Mutations in a nanobody designed against a DUF1818 family protein

Target, a DUF1818 family protein from unclassified Synechococcaceae (possibly one domain of it): MSPESQAQSAALKQGSGWRVGYRPARIFPALVGSDRWGAELTDSEWQAFVQGLNSLEQGMREAETHLMQGESITLEHTTDELTLTATGDPSCYQLFLQLHTGRRVEGGWDPESVLPLMQAVKALIRAG

Starting nanobody, numbered sequentially along the chain: QVQLVESGGGSVQAGGSLRLSCAASGTISIINIMGWFRQAPGKEREGVAALLTRGPLRYYADSVKGRFTVSLDNAKNTVYLQMNSLKPEDTALYYCAASESKGIMDLIPEKIDYWGQGTQVTVSA

Co-folded model of the target and the binder:
């Protein structure tokens, strides 16, 4: 794999049902979405999105020791800029994004996309 | 040290709405989680919805997702449960609950520090 391909992969990451990218020094440095939709985010919206993912992931890990077999829950991370909602059980949950800013974007990720999406976001944060 | 007083229960037909309120008084600054449990006849008490008193995180049981909304009015130290699209399965005694714990995962009865007396919600077909 060429260095240029790896650089593009580091700036934009994608898989089945998800994509995410971040490149500093733009009005909309971030892109989040799935195969079927995408939203460009300001830096403030991106930071809120990252915080929301972390909050939901931690909440699901904490809930795992208390849930019965087959039990599903909803965790919601809500700020003035966005709401992120995780629905399902800790090992298999979907995400839904609602931006409250002027563009008012809404979109979701199927459960199989959530773990790879979160891993990709973590990789983008560590590289930056 | 903390008292919780529920109100807003009652009888309603399926598809209807109710709003439960839980006013907290006393040493409320130590409370980090507030929320609602319910207990139907013949069933164990279960968590319904909860929130962190400081922070953005909310919890909802799957059975109420999209129909119930938990919220907090900090000025009144009151947590609300807005219940929409009610079903007969929602019939239960609803308890306000509060915890000094900081983790949303501590929504089990053993980790709840303060309970209200409960308010009955009855949903007829």
């Amino acid at each position: 794999m060429s260095p240029e391909s790896q650089a593009q992969s580091a700036a934009l990451k994608q898989g089945s049902g998800w994509r995410v990218g971040y490149r500093p020094a733009r009005i909309f440095p971030a892109l989040v979405g799935s195969d079927r939709w995408g939203a460009e985010l300001t830096d403030s919206e991106w930071q809120a999105f990252v915080q929301g993912l972390n909050s939901l992931e931690q909440g699901m890990r904490e809930a795992e020791t208390h849930l019965m077999q087959g039990e599903s829950i909803t965790l919601e991370h809500t700020t003035d800029e966005l709401t992120l909602t995780a629905t399902g059980d800790p090992s298999c949950y979907q995400l839904f994004l609602q931006l409250h800013t002027g563009r008012r974007v809404e979109g979701g990720w199927d459960p199989e996309s959530v773990l790879p999406l979160m891993q990709a976001v973590k990789a983008l944060i560590r590289a930056g | 040290q903390v008292q919780l007083v529920e109100s807003g229960g009652g009888s309603v037909q399926a598809g209807g709405s109710l709003r439960l309120s839980c006013a907290a008084s006393g040493t409320i600054s130590i409370i980090n989680i507030m929320g609602w449990f319910r207990q139907a006849p013949g069933k164990e008490r279960e968590g319904v919805a909860a929130l962190l008193t400081r922070g953005p995180l909310r919890y909802y049981a799957d059975s109420v997702k999209g129909r119930f909304t938990v919220s907090l009015d900090n000025a009144k130290n009151t947590v609300y449960l807005q219940m929409n699209s009610l079903k007969p399965e929602d019939t239960a005694l609803y308890y306000c609950a509060a915890s000094e714990s900081k983790g949303i995962m501590d929504l089990i009865p053993e980790k709840i520090d303060y309970w209200g007396q409960g308010t009955q919600v009855t949903v007829s077909a």

All structures and binding outcomes here were predicted by computation, and none came from an assay.

Round 1. L57I altered a CDR2 leucine that only grazed target S55, L56, L75 and E76. For this binder, the mutation was predicted to hinder binding severely. The variant could not be placed reliably on the target. Isoleucine is as hydrophobic as leucine but branches nearer the backbone, so shape may have been the problem.

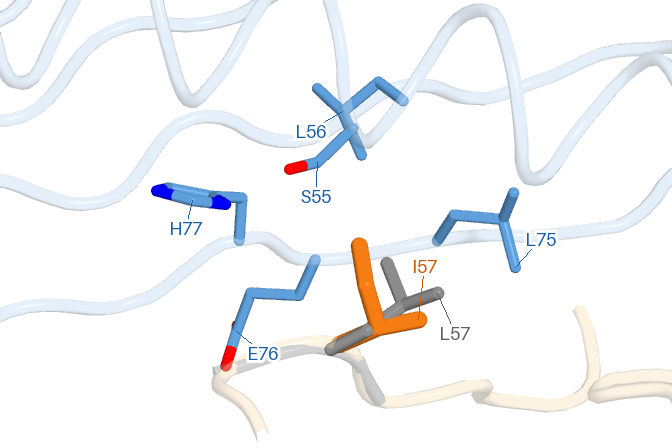
L57I near target S55, L56, L75, E76 and H77, with the old side chain gray, the new one orange and target residues blue. Throughout, dashed lines are the polar contacts of just the one model drawn; the description keeps to bonds found in a majority of the models.

Round 2. D106E lengthened a CDR3 aspartate at the fringe of target H66. Basically, it pushed predicted binding downward. The modelled complex became uncertain. Since the charge was unchanged, the extra methylene may have put the carboxylate in a less suitable place.

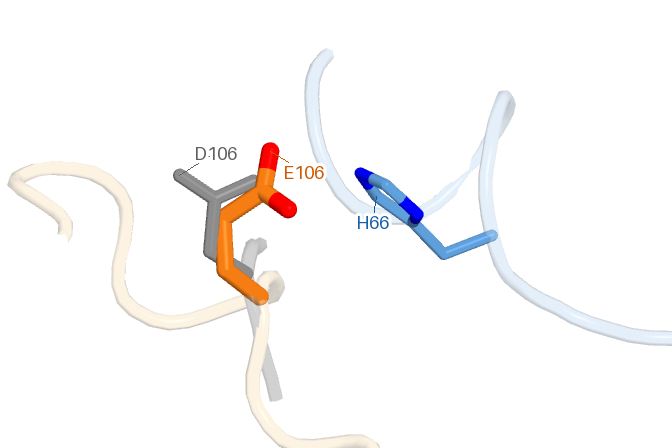
D106E beside target H66.

Round 3. R58E reversed the charge of a CDR2 residue whose backbone was hydrogen-bonded to that of target E76. It made predicted binding much weaker, and no dependable binding arrangement emerged. Glutamate can form the same backbone bond, so repulsion from E76 was a plausible cause.

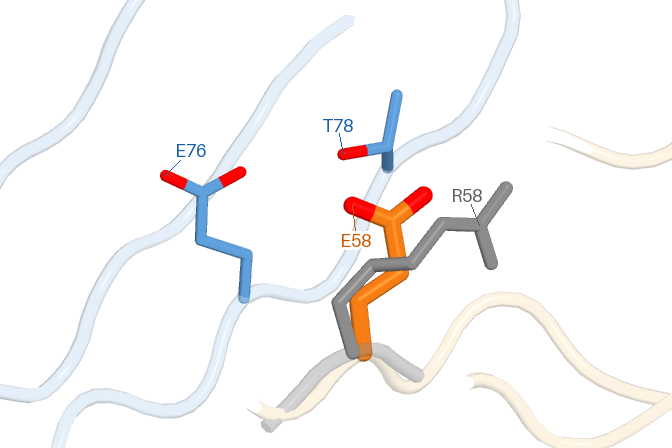
R58E with target E76 and T78.

Round 4. M105H replaced a CDR3 methionine resting against target helix residues E62, A63 and H66. Once it was introduced, the modelled interaction weakened sharply. The binder's position was left unresolved. A rigid, polar ring probably could not follow the helix surface as a flexible, nonpolar chain had.

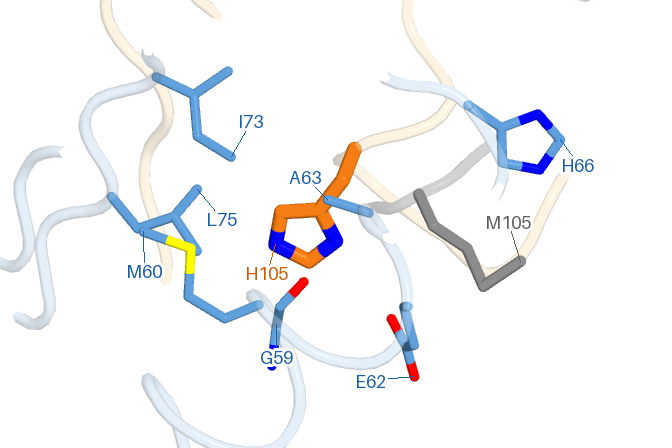
M105H among target residues including E62, A63, H66 and I73.

Round 5. R58L put a hydrophobic side chain on the residue paired through its backbone with target E76. For this binder, it was predicted to hinder binding greatly, with no trustworthy complex. Leucine brought no negative charge, which suggested that losing the positive charge or polarity was itself costly.

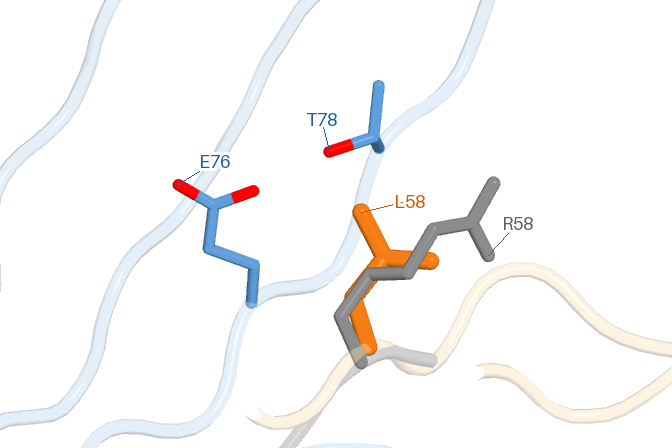
R58L with target E76 and T78.

Round 6. R58Q exchanged the same arginine, opposite target E76, for a neutral amide. Basically, it pushed computed binding downward, though less steeply than glutamate or leucine had. The placement was again unreliable. Polarity seemed to make up only in part for the missing charge.

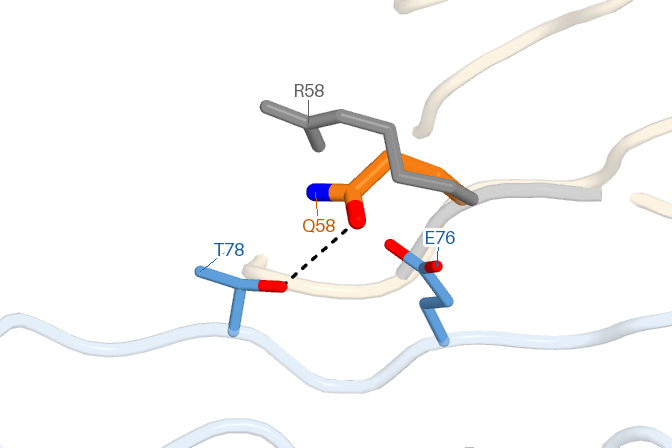
R58Q with target E76 and T78.

Round 7. L57V shortened the leucine lying loosely by target S55, L56, L75 and E76. It made predicted binding far weaker and yielded no credible complex. Like isoleucine, valine branches at the beta carbon, a shape this site appeared to tolerate poorly.

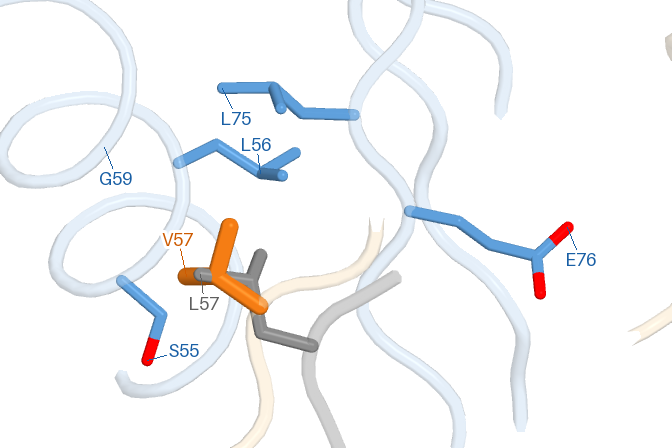
L57V near target S55, L56, G59, L75 and E76.

Round 8. R58K placed lysine at the position sharing a backbone hydrogen bond with target E76. Once it was introduced, the predicted interaction strengthened, and the variant became the working design. The backbone bond remained, while binder M105 lost contact with target H66. The series suggested that a positive charge suited the neighborhood of E76, although no salt bridge was seen. The contacts did not explain lysine's advantage over arginine.

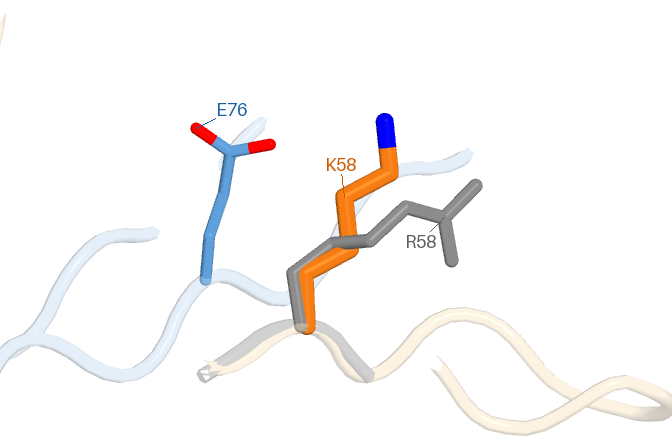
R58K beside target E76.

Round 9. M105L, made on the R58K background, replaced a methionine that now lay against target E62, A63 and I73. For this binder, it was expected to hinder binding badly. No reliable placement was found. Taken with the histidine result, this implied that the site needed methionine's slender, unbranched reach as well as its nonpolar character.

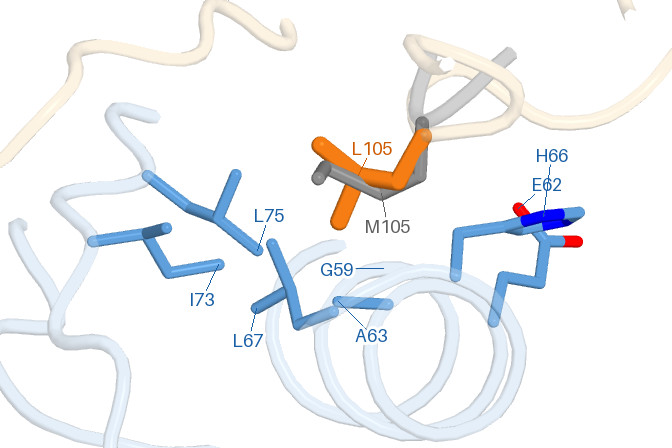
M105L among target residues including E62, A63, H66 and I73.

Round 10. P56Q removed a CDR2 proline that leaned on target H77 and formed a backbone hydrogen bond with target T78. Basically, it pushed predicted binding downward. Glutamine kept both interactions and also packed against T78, and the backbone of binder I104 gained a hydrogen bond to target E62. The added contacts did not account for the decline, which may have reflected the loss of proline's rigidity.

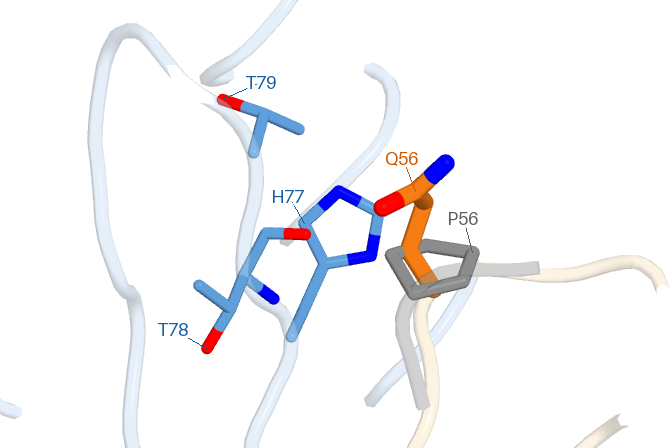
P56Q with target H77, T78 and T79.

Round 11. L57Y put a large aromatic group in place of the leucine that brushed target S55, L56, L75 and E76. It made modelled binding much weaker, and the complex could not be defined with confidence. The ring may have been too bulky for the space between the target's helix and strand.

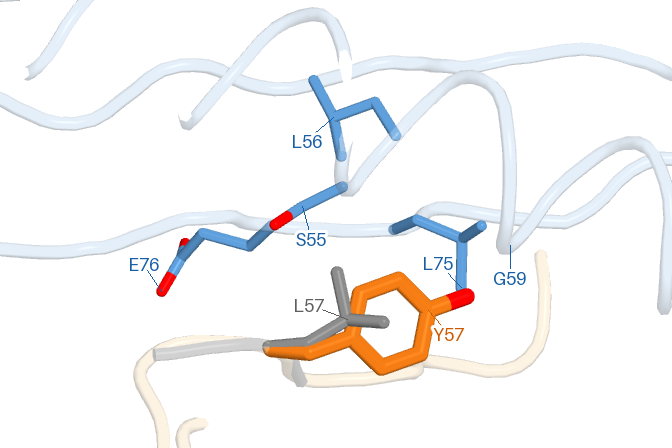
L57Y laid onto the working design's pose, near target S55, L56, G59, L75 and E76.

Round 12. L57A trimmed that leucine, with its light contacts to the same target helix and strand, to a methyl group. Once it was introduced, the predicted interaction weakened greatly, leaving no convincing arrangement. Alanine was unlikely to clash, so leucine probably filled space or supported CDR2 more than its sparse contacts implied.

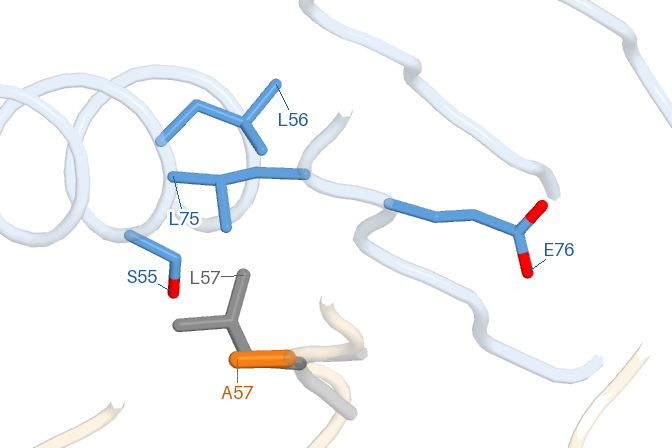
L57A laid onto the working design's pose, near target S55, L56, L75 and E76.

Round 13. P56G removed the ring that lay on target H77, at the residue backbone-bonded to target T78. For this binder, it was predicted to hinder binding. The T78 bond survived, but the ring's packing was gone. Binder G55 and I104 gained backbone hydrogen bonds to target H77 and E62, respectively, and binder L57 settled against target S55. Meanwhile, binder M105 left target I73, and binder D106 lost a hydrogen bond to target H66. As with glutamine, a more flexible loop may have outweighed the gains.

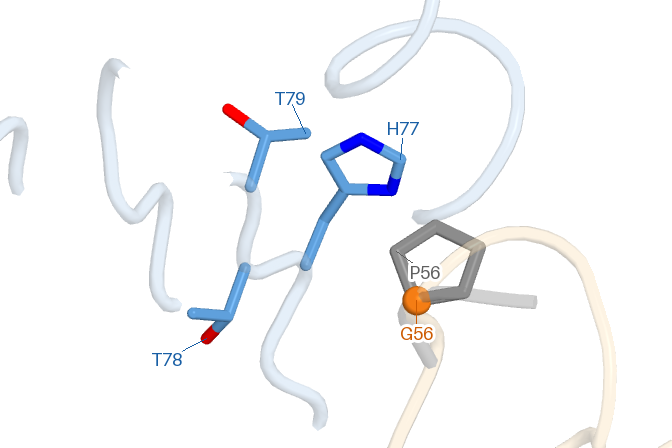
P56G with target H77, T78 and T79.

Round 14. L57H introduced a polar ring where leucine had skimmed target S55, L56, L75 and E76. Basically, it pushed predicted binding far downward, and the binder had no well-defined position. Smaller, larger, differently branched and polar replacements had all fared poorly, pointing to a need for leucine's particular shape.

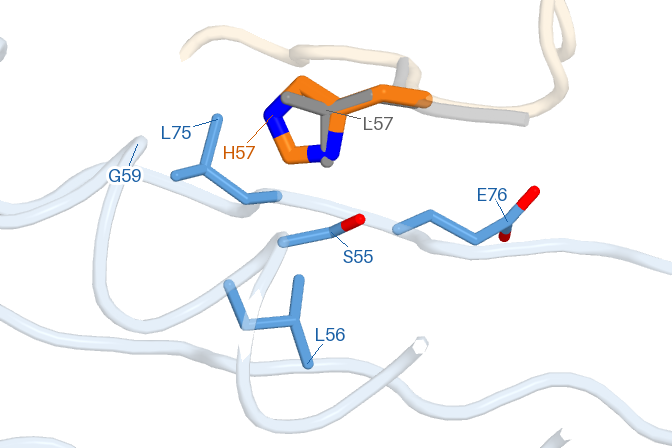
L57H laid onto the working design's pose, near target S55, L56, G59, L75 and E76.

Round 15. L107F enlarged a CDR3 residue that had no consistent contact with the target. It made predicted binding stronger and joined R58K in the working design. Phenylalanine made no lasting target contact either, but binder L57 began to pack against target H77. The benefit was presumably indirect, perhaps through better packing within the nanobody.

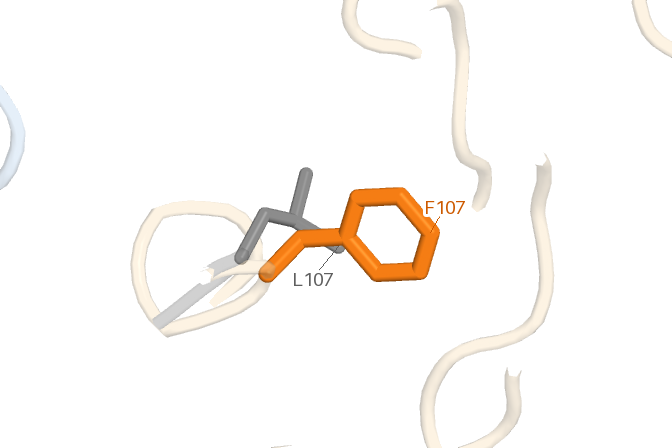
L107F, with no target residue close enough to be drawn.

Round 16. G103K added a long, basic side chain to a CDR3 position that had scarcely reached target E62. Once it was introduced, the computed interaction strengthened, and the mutation was carried into the working design. Lysine packed against E62. Its length probably bridged the gap, and its charge may have complemented the glutamate, though no salt bridge was identified.

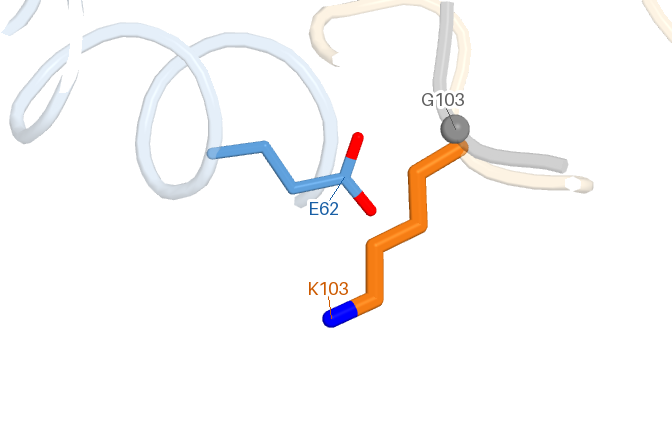
G103K beside target E62.

Round 17. K103S replaced the lysine now lying against target E62 with a short polar residue. For this binder, it was predicted to hinder binding heavily. Serine formed a hydrogen bond to E62, and binder M105 regained target H66, but binder L57 lost its packing on target S55, as did binder I108 on H66. The new bond apparently could not compensate for these losses and for lysine's reach and charge.

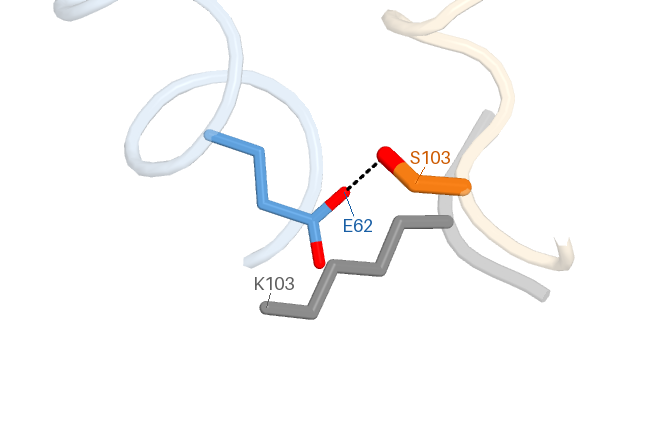
K103S beside target E62.

Round 18. E100R reversed the charge of a CDR3 residue with no persistent target contact. Basically, it left predicted binding about where it was, and it was not retained. Arginine also failed to engage the target, suggesting that added positive charge offered little away from the interface.

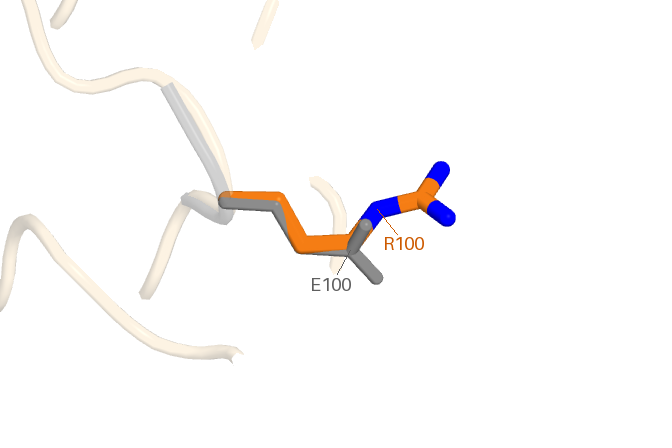
E100R, with no target residue close enough to be drawn.

The best design overall carried R58K, G103K and L107F. It was predicted to bind far better than the starting nanobody, with a confidently modelled interface.

Final sequence: QVQLVESGGGSVQAGGSLRLSCAASGTISIINIMGWFRQAPGKEREGVAALLTRGPLKYYADSVKGRFTVSLDNAKNTVYLQMNSLKPEDTALYYCAASESKKIMDFIPEKIDYWGQGTQVTVSA

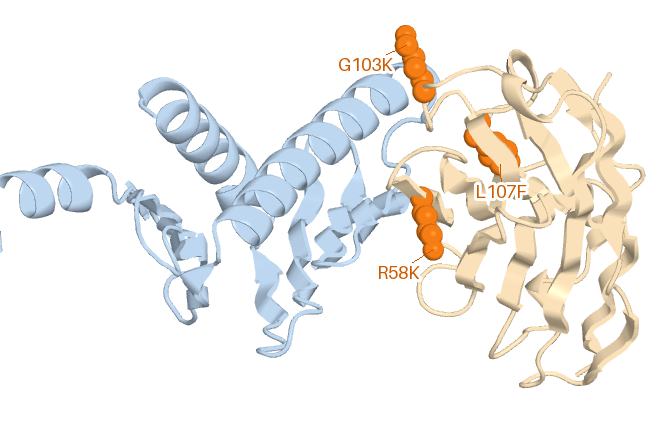
The final complex, with the target pale blue, the binder pale orange and the side chains that differ from the start as orange spheres.

The predictions favored a binder that ran along the target's I73–T78 strand while covering the neighboring helix. Binder P56, K58 and Y60 paired through their backbones with target T78, E76 and T74. The preferred side chains were a rigid proline at 56 against target H77, leucine at 57 against target S55 and H77, and a positive residue at 58, ideally lysine. Binder Y59 covered the hydrophobic target residues I73 and L75, while framework D62 met target S72 and framework K65 met target T74 and T87; none of these, nor Y60, was varied.

In CDR3, the predictions favored a long, basic residue at 103 against target E62 and a flexible methionine at 105 across target E62, A63 and I73. Aspartate was preferred to glutamate at 106, and phenylalanine to leucine at the noncontacting position 107, while the unvaried I108 rested on target H66. The predictions argued against replacing P56, L57 or M105, even with similar residues at the latter two, against neutral or acidic residues at 58, and against trading K103 for a short polar side chain.